# Building a Helical Interface on a Helix-Hairpin-Helix Domain

The target is a helix-hairpin-helix DNA-binding motif class 1 domain-containing protein from Chloroflexota; the binder is a 67-residue minibinder.

Target sequence: MKNDGIIKVFQDIADLLELKGENPYKIRAYHNVVHAIKHLPVEVEQLVAEDRLKEVPGVGEAITKKLTELVTTGRLNYYEKLKAEFPEGVTALLDIPGVGPRTAMLLVTGLGIKSIDELETVIVGGKLAGLPHVGDKTAENILHHIKAMRSRQGLVSEWQG

Starting binder sequence: SSSSRYISKAEFDALILDFLDELEEEGGSSSASSSFVDPLRDFWRKNNITREEVEDVLRRYREEASQ

Structure prediction before any mutation:
């Protein structure tokens, strides 16, 4: 698994723990790991193979076990169990810049949406304004970021193609 | 002194995560970790902390929580 995939998993863990109201020190520990991985000059998979995770700041025994499981098996049981506590779609919406865990949960539970595509359809149709605490600026920002994400995907596809 | 190396915030957070995960494994639930109150909160305002001091405080916390 590449570092970007590991970052996604650990960022989601931090966000889902926040939704549960978990201990702030626990949540911060996962944020520290994401930050450290973003600044690594090598793949985490290489550090696991070389038994060098102890060199990464903020990585203790618990995180070492999780990183090792994730890179050696491609799955993290802790993450899968944690995701299962939440409605489908929450972690997909977390991919949108500016959509935090509480907003993602509000959009999924309030509108029954499960994907970024469904969210875009709802925003274009004007149904987002019916949710409490979601104003027009929030809707515009979300739509802007969705369009920016798709432009990046199209650019990467055209470049590779 | 070889015993005077102070723990960083990232190392402290990693130790707290290790501790909370152990509590959850021993108790069989996440409720013990969610009720955790940082016993060192006021200590950080006054002093740098060593790894040994953090471990000693956490050991005492576990003993009190088991009573």

Every structure and outcome below is computed, not measured, so each binding effect is a prediction read from a model.

The target site combines helical residues (Tyr25, Lys26, Arg28, Ala29, Tyr30, Asn32, Glu61, Ala62, Ile63, Lys66 and Tyr78) with loop residues (Glu22, Asn23 and Pro57 to Gly60). It offers aromatic and aliphatic surface beside both basic and acidic groups. The binder meets it mainly through helix 1. There, binder Leu17 lies against Lys26, Ala29, Tyr30, Ala62 and Ile63, while Asp13 pairs with Arg28, Asp21 with Lys66 and Glu24 with Lys26. Asp18 hydrogen-bonds to the backbone of Glu61 and Ala62. Helix 2 adds contacts to Asn23 and Tyr25.

Each variant is built on the template, the best design so far.

## D13I + L20Q + D21E + D38H

It is D13I + L20Q + D21E + D38H whose consequences are reported first: predicted binding worsens greatly. In the template, binder Asp13 bridges to target Arg28 and hydrogen-bonds to Asn32, Leu20 touches Asn23 and Lys26, Asp21 pairs with Lys66, and Asp38 hydrogen-bonds to Tyr25. The variant has no reliable modelled pose, so its new contacts are unknown. Putting polar Gln where Leu20 made nonpolar contact may contribute, but the four substitutions cannot be separated. The template is unchanged.

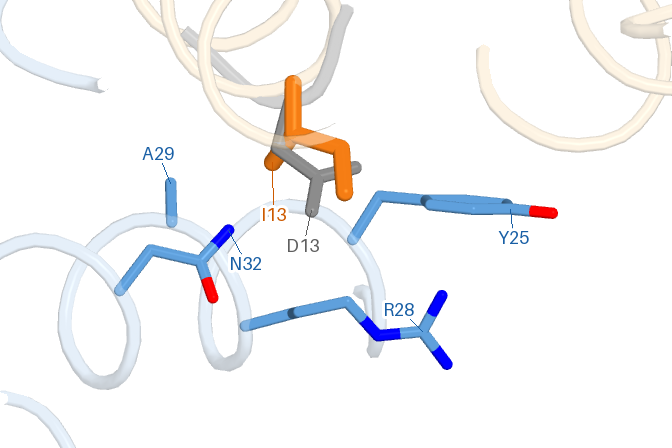
Close-up of D13I near target Tyr25, Arg28, Ala29 and Asn32, with the old side chain in gray, the new one in orange and the target's residues in blue. Only one of the repeated predictions is pictured each time, with dashes for its possible hydrogen bonds; the text counts only contacts that most of the models share.

## I16L + D21E + R41F + R62A

The affinity of the I16L + D21E + R41F + R62A variant, set against the template, is predicted to come out ahead. On helix 1, Leu16 keeps the contact with target Tyr25, and Glu21 keeps the salt bridge to Lys66 while adding contact with Lys26 and a hydrogen bond to Tyr30. On helix 2, Arg41 had no lasting contact; Phe41 rests on Tyr25 and Arg28. Position 62, on helix 3, touches nothing before or after. The aromatic surface of Phe41 plausibly suits Tyr25, though the gain belongs to the set. All four substitutions enter the template.

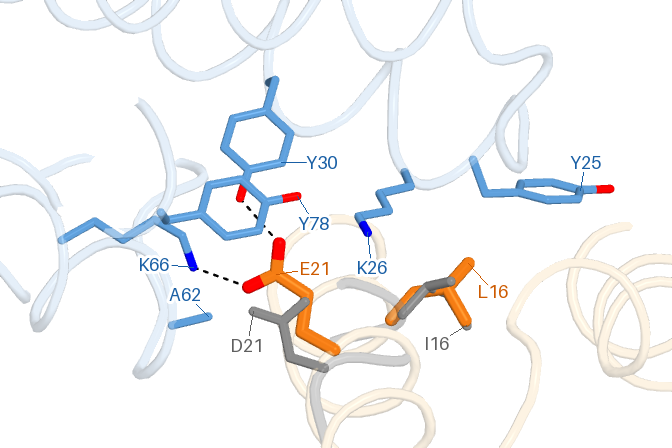
Close-up of D21E and I16L with target Tyr25, Lys26, Tyr30, Ala62, Lys66 and Tyr78.

## A10P + V37Q + F43Y

A10P + V37Q + F43Y appears detrimental to predicted binding. Binder Ala10, on helix 1, sits against target Pro57; Pro10 only grazes Asn32 and Gly58. On helix 2, Val37 loses its contact with Tyr25 on becoming Gln, and position 43 is away from the target in both designs. Contacts from unchanged Leu20, Asp38 and Phe41 also disappear. Proline fits poorly within helices, which may explain some of this spread-out loss. The template stays as it was.

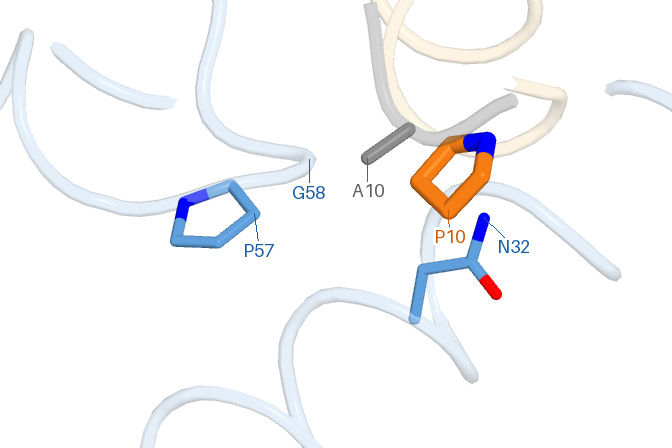
Close-up of A10P with target Asn32, Pro57 and Gly58.

## D18N + E21R + S30Q + V37A

For the D18N + E21R + S30Q + V37A variant, binding to the target probably deteriorates, and by a large margin. Asp18 hydrogen-bonds to the backbone of target Glu61 and Ala62, despite the like charge of Glu61 nearby. Glu21 serves Lys26, Tyr30 and Lys66; Ser30 hydrogen-bonds to Glu22 and, through its own backbone, to Asn23; Val37 touches Tyr25. No dependable pose shows what replaces these. Arg21 would bring positive charge towards Lys26 and Lys66, a likely source of repulsion. Nothing is carried forward.

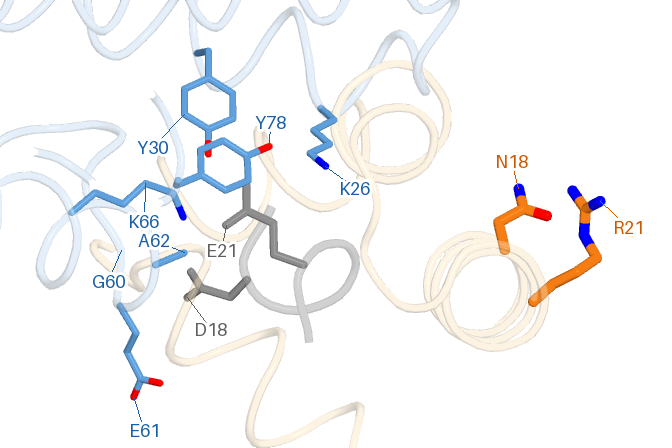
Close-up of E21R and D18N, with the variant laid onto the earlier design's pose, near target Lys26, Tyr30, Gly60, Glu61, Ala62, Lys66 and Tyr78.

## A10Y + D18R + E24N

It is A10Y + D18R + E24N whose consequences come next: predicted binding worsens greatly. All three positions are on helix 1. Ala10 touches target Pro57, Asp18 holds the Glu61 and Ala62 backbone, and Glu24 forms a salt bridge with Lys26 while lying near like-charged Glu22. The modelled placement of the variant cannot be trusted. Asn24 has no charge with which to pair with Lys26, one possible factor among three. The template is retained.

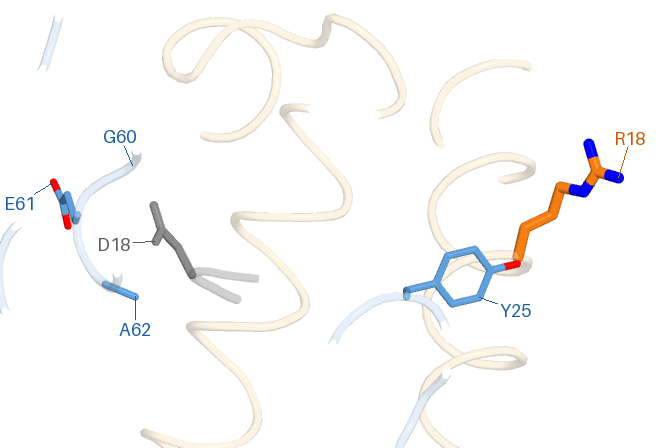
Close-up of D18R, with the variant laid onto the earlier design's pose, near target Tyr25, Gly60, Glu61 and Ala62.

## L17G + E21I + V37N

The affinity of the L17G + E21I + V37N variant, set against the template, is predicted to come out far behind. Leu17 covers target Lys26, Ala29, Tyr30 and Ile63; Gly17 merely brushes Tyr25 and Ala29. Ile21 gains contact with Ala62 and Ile63 but gives up the salt bridge to Lys66, and Asn37 loses Tyr25. The binder also shifts, bringing Glu24 to Tyr78 while Asp13 loses Asn32. Removing the large nonpolar side chain at 17 probably hurts, although its share is not isolated. The template does not change.

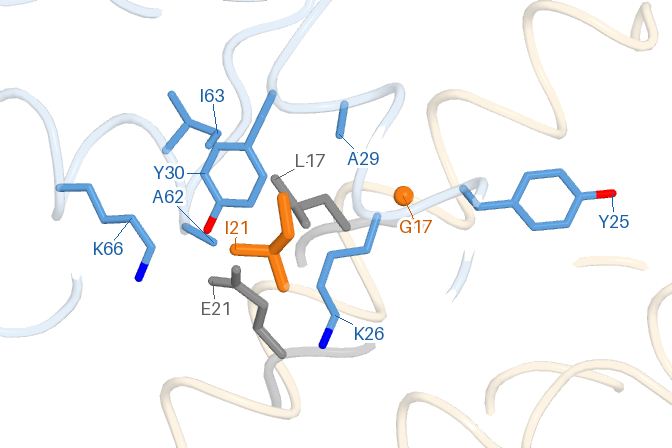
Close-up of E21I and L17G with target Tyr25, Lys26, Ala29, Tyr30, Ala62, Ile63 and Lys66.

## E21S + E24R + F41E

E21S + E24R + F41E appears strongly detrimental to predicted binding. The template pairs binder Glu21 with target Lys66 and Glu24 with Lys26, while Phe41 covers Tyr25 and Arg28. The model offers no firm position for the replacements. Ser21 cannot form a salt bridge and Arg24 carries the same charge as Lys26, so weaker electrostatics are a reasonable suspicion. The template remains in place.

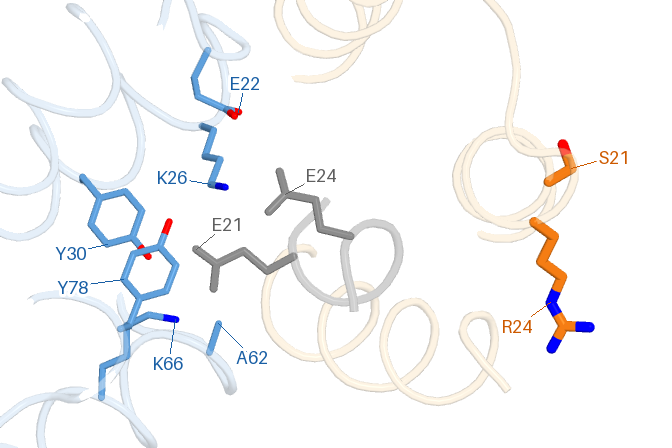
Close-up of E21S and E24R, with the variant laid onto the earlier design's pose, near target Glu22, Lys26, Tyr30, Ala62, Lys66 and Tyr78.

## L20Q + S30A + F41M + R59E

For the L20Q + S30A + F41M + R59E variant, binding to the target probably deteriorates. Gln20 exchanges Leu20's contact with target Lys26 for a hydrogen bond to Asn23. Ala30 loses the bonds to Glu22 and Asn23, and Met41 keeps Tyr25 but not Arg28. Position 59, on helix 3, lies clear of the target throughout. The new hydrogen bond apparently does not repay the other losses. None of these substitutions is kept.

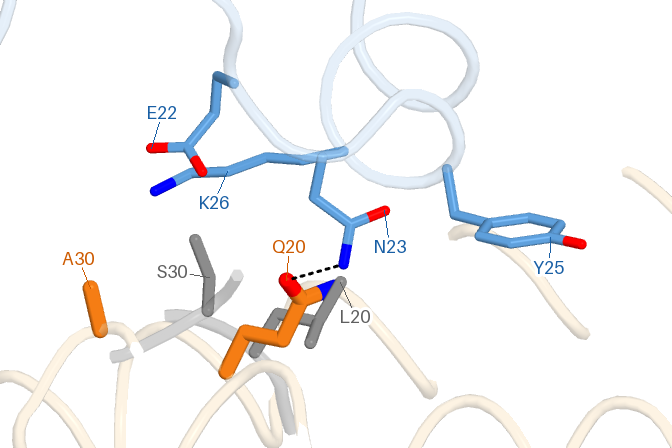
Close-up of L20Q and S30A with target Glu22, Asn23, Tyr25 and Lys26.

## A10P + G28V + V37Q + R51W

It is A10P + G28V + V37Q + R51W whose consequences are reported here: predicted binding worsens. Pro10 loses target Pro57 and just skims Gly58, and Gln37 again loses Tyr25. Binder Phe41, though unchanged, comes away from Tyr25 and Arg28. Positions 28, in a loop, and 51, on helix 3, make no lasting contact in either design. As before, proline's poor fit in a helix may matter, but V37Q accompanies it both times. The template holds.

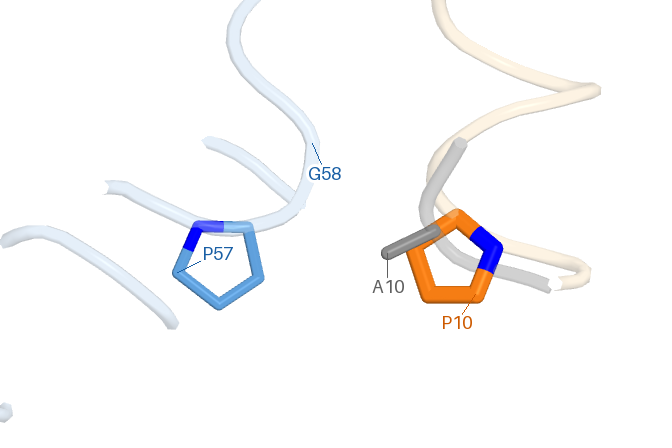
Close-up of A10P with target Pro57 and Gly58.

## A10T + A14L + E21W

The affinity of the A10T + A14L + E21W variant, set against the template, is predicted to come out far behind. Thr10 trades target Pro57 for a glancing touch on Asn32. Leu14 reaches Val33 and Ile63 as well as Gly58, and Trp21 covers Phe10, Tyr30, Ala62, Ile63 and Lys66. Yet the binder shifts, and Leu17 loses Lys26 and Ile63. The larger side chains may force that movement, so added contact need not mean a better fit. The template is unaltered.

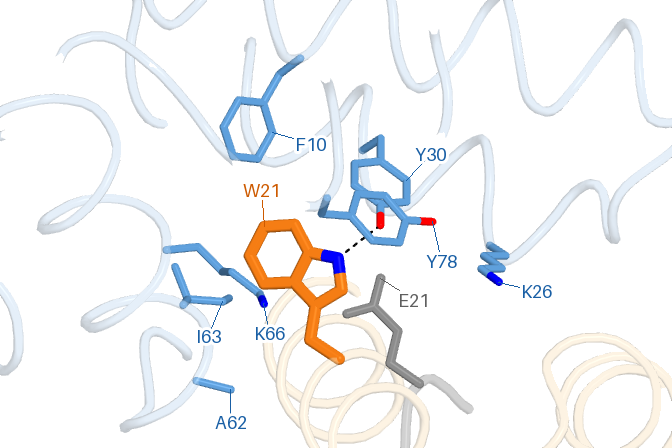
Close-up of E21W with target Phe10, Lys26, Tyr30, Ala62, Ile63, Lys66 and Tyr78.

## D13F + L17E + D18S

D13F + L17E + D18S appears strongly detrimental to predicted binding. These helix 1 positions supply the bonds to target Arg28 and Asn32 (Asp13), the nonpolar contact with Lys26, Ala29, Tyr30 and Ile63 (Leu17), and the hold on the Glu61 and Ala62 backbone (Asp18). The variant's pose is too uncertain to show what remains. Charged Glu17 probably suits the nonpolar surface around Ala29 and Ile63 poorly. The template stands.

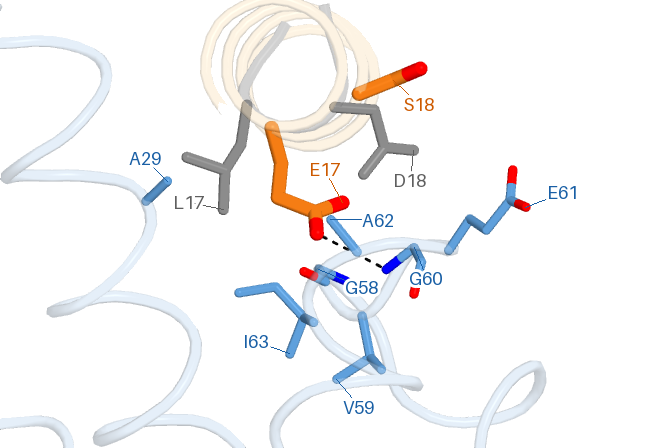
Close-up of L17E and D18S with target Ala29, Gly58, Val59, Gly60, Glu61, Ala62 and Ile63.

## A10S + L20I + E21W + S30K

For the A10S + L20I + E21W + S30K variant, binding to the target probably deteriorates greatly. In the template, Ala10 touches target Pro57, Leu20 touches Lys26, Glu21 pairs with Lys66, and Ser30 bonds to Glu22 and Asn23. No convincing pose reveals the new arrangement. Trp21 lacks the negative charge that pairs with Lys66, a plausible but unisolated cause. No substitution is adopted.

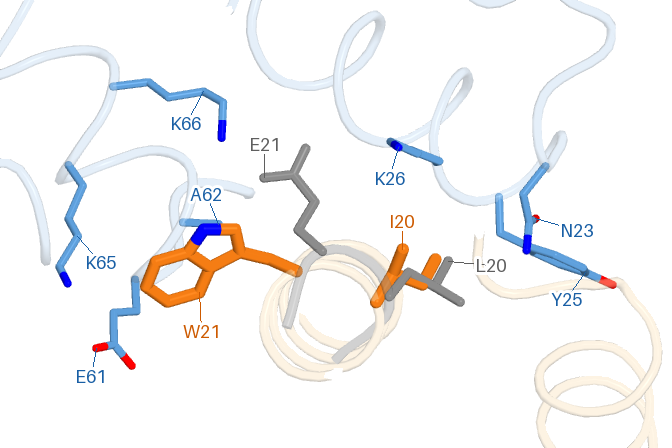
Close-up of E21W and L20I with target Asn23, Tyr25, Lys26, Glu61, Ala62, Lys65 and Lys66.

## A10L + L17Q + E21S

It is A10L + L17Q + E21S whose consequences are considered now: predicted binding worsens greatly. Ala10's contact with target Pro57, Leu17's broad nonpolar contact and Glu21's salt bridge to Lys66 are all put at risk, and the model cannot place the variant securely. Gln17 is polar where Leu17 met Ala29 and Ile63, which may be costly. The template carries on unchanged.

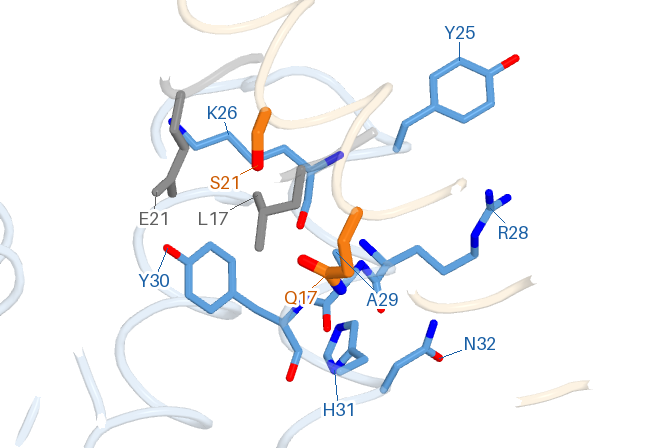
Close-up of L17Q and E21S, with the variant laid onto the earlier design's pose, near target Tyr25, Lys26, Arg28, Ala29, Tyr30, His31 and Asn32.

## A14M + L20M + F41R

The affinity of the A14M + L20M + F41R variant, set against the template, is predicted to come out behind. Met14 extends Ala14's contact with target Gly58 to Val59 and Gly60, and Met20 adds Asn23 to Lys26. Arg41 keeps Tyr25 but loses Arg28, and Asp38 loses its hydrogen bond to Tyr25. Like charge between Arg41 and Arg28 may be unfavorable. The template keeps its original residues.

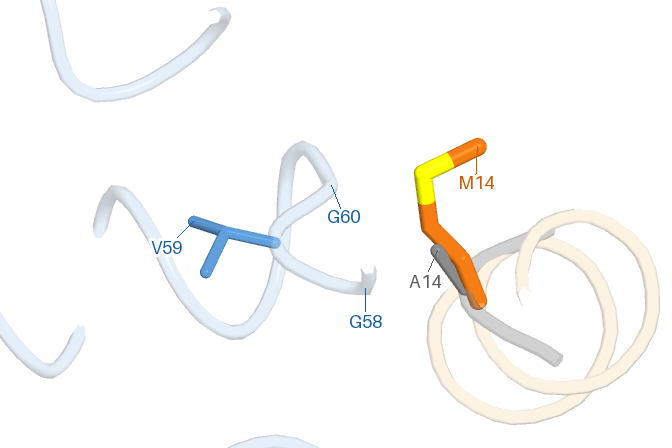
Close-up of A14M with target Gly58, Val59 and Gly60.

## D13M + D18T + D38A

D13M + D18T + D38A appears strongly detrimental to predicted binding. Three acidic residues go at once: Asp13, bound to target Arg28 and Asn32; Asp18, bound to the Glu61 and Ala62 backbone; and Asp38, bound to Tyr25. The resulting pose is unreliable. Met13 and Ala38 cannot replace the lost polar bonds, which may account for part of the drop. The template is kept.

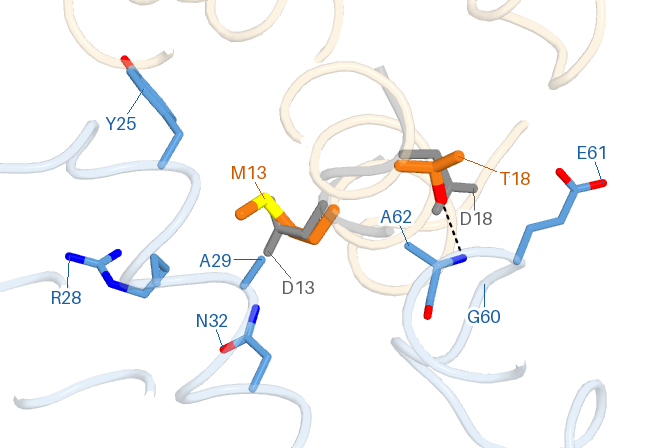
Close-up of D18T and D13M with target Tyr25, Arg28, Ala29, Asn32, Gly60, Glu61 and Ala62.

## D13E + L16V + F41I

For the D13E + L16V + F41I variant, binding to the target probably deteriorates. Glu13 preserves the salt bridge to target Arg28 and the hydrogen bond to Asn32. Val16, however, scarcely reaches Tyr25, and Ile41 keeps Tyr25 but loses Arg28. The smaller side chain at 16 and the lost aromatic ring at 41 plausibly reduce nonpolar contact. The template is not replaced.

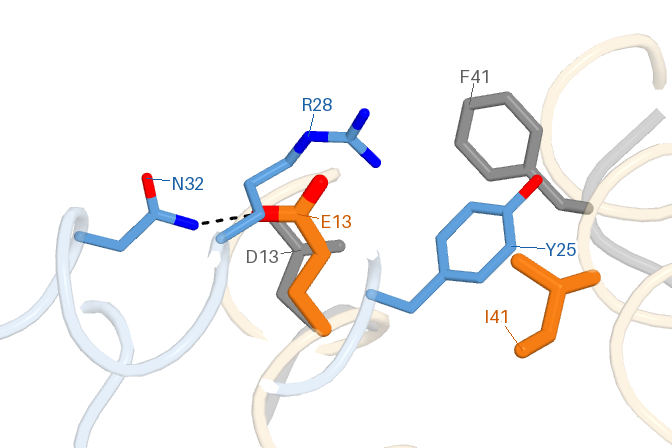
Close-up of D13E and F41I with target Tyr25, Arg28 and Asn32.

## E11D + V37Q + I49L

It is E11D + V37Q + I49L whose consequences are reported here: predicted binding improves. On helix 1, Glu11 had no lasting contact; Asp11 hydrogen-bonds to the backbone of target Gly58. On helix 2, Gln37 keeps Tyr25 and adds a hydrogen bond to Asn23, unlike in the two A10P variants. Position 49, in a loop, makes no lasting contact either way. The new polar bonds may help, but no single substitution earns the credit. All three join the template.

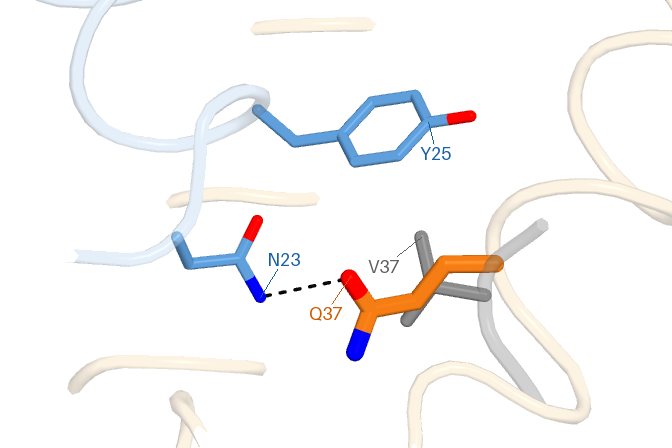
Close-up of V37Q with target Asn23 and Tyr25.

## K9E + D13I + Q37T

The affinity of the K9E + D13I + Q37T variant, set against the template, is predicted to come out ahead. Lys9 lay near like-charged target Arg28; Glu9 forms a salt bridge with it. Ile13 gives up Asp13's bonds to Arg28 and Asn32 but rests on Tyr25, Arg28 and Ala29. Thr37 retains both the hydrogen bond to Asn23 and the contact with Tyr25. Glu9 may take over the charge pairing, making a nonpolar residue at 13 affordable. All three substitutions enter the template.

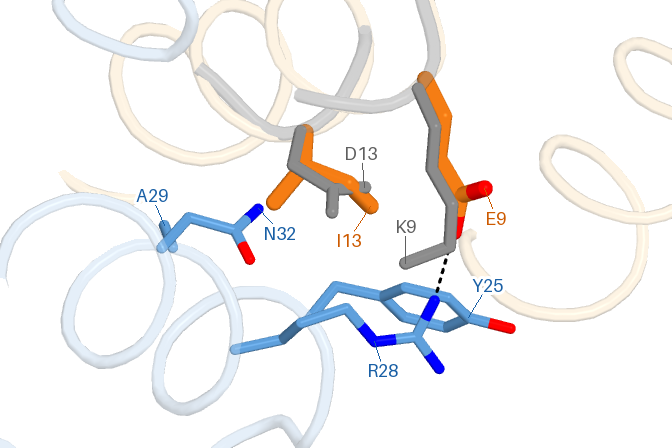
Close-up of D13I and K9E with target Tyr25, Arg28, Ala29 and Asn32.

## S30A + T37Q + R60K

S30A + T37Q + R60K appears detrimental to predicted binding. Ala30 loses the hydrogen bond from Ser30 to target Glu22. Gln37 makes the same contacts as Thr37, but nearby Ser33 loses its bond to Asn23. Position 60, on helix 3, never meets the target. Fewer polar bonds on helix 2 may explain the decline. The template is left as it was.

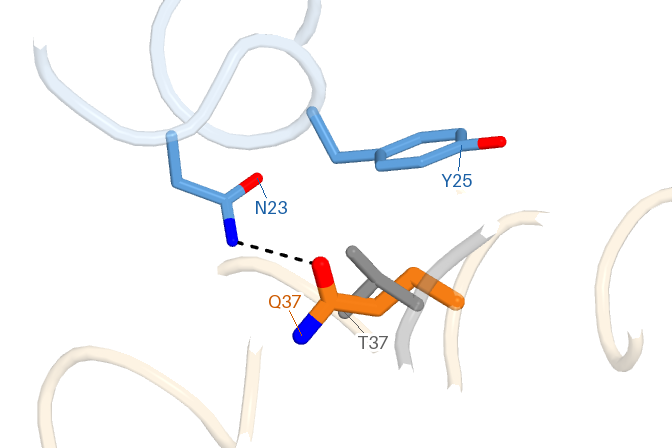
Close-up of T37Q with target Asn23 and Tyr25.

## The final design

The best design is therefore the K9E + D13I + Q37T variant, which also carries I16L, D21E, R41F, R62A, E11D and I49L. Its predicted binding is far better than the starting design's, and its modelled interface is confident.

Final binder sequence: SSSSRYISEADFIALLLDFLEELEEEGGSSSASSSFTDPLFDFWRKNNLTREEVEDVLRRYAEEASQ

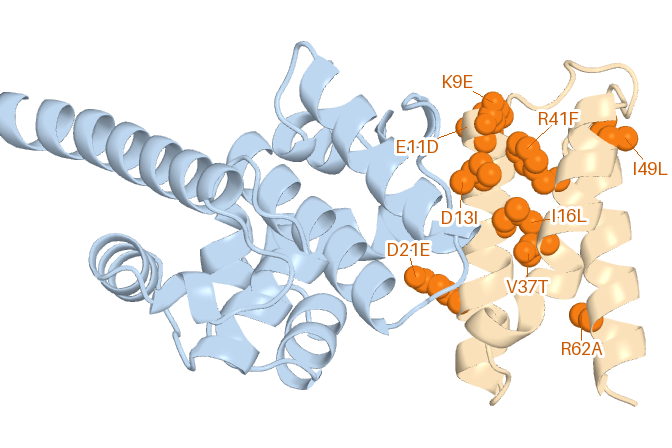
The whole final complex, with the target in pale blue, the binder in pale orange and the side chains that differ from the start shown as orange spheres.

## What this target wants from a binder

The predictions favor a helix 1 with a nonpolar core and acidic residues around it. Leu17 is central: Gly, Glu and Gln there all accompany large losses. Leu16 suits Tyr25, and no replacement tried for Leu20 appears in an improved design. Ile13 succeeds alongside Glu9, yet D13I also sits in a failed set, so its value may depend on its partners.

Acidic side chains suit the basic residues: Glu9 for Arg28, Glu21 for Lys66 and Glu24 for Lys26. Asp18 serves the Glu61 and Ala62 backbone, and Asp11 that of Gly58. Every replacement tried at 18 or 24, and every one at 21 other than Glu, comes with a large predicted loss, always in company with other changes.

Near Pro57 and Gly58, small residues are favored: Ala10 and Ala14 outlast every alternative tried, even larger ones that gain contacts. On helix 2, Phe41 is preferred beside Tyr25, Ser30 and Asp38 are best kept for their hydrogen bonds, and position 37 favors a polar side chain that reaches Asn23 while touching Tyr25, as Thr does.

The things to avoid are proline at 10, polar or missing side chains at 17, and positive charge facing Lys26, Arg28 or Lys66. Because substitutions were always tested in groups, these remain modelled tendencies rather than separately proven rules.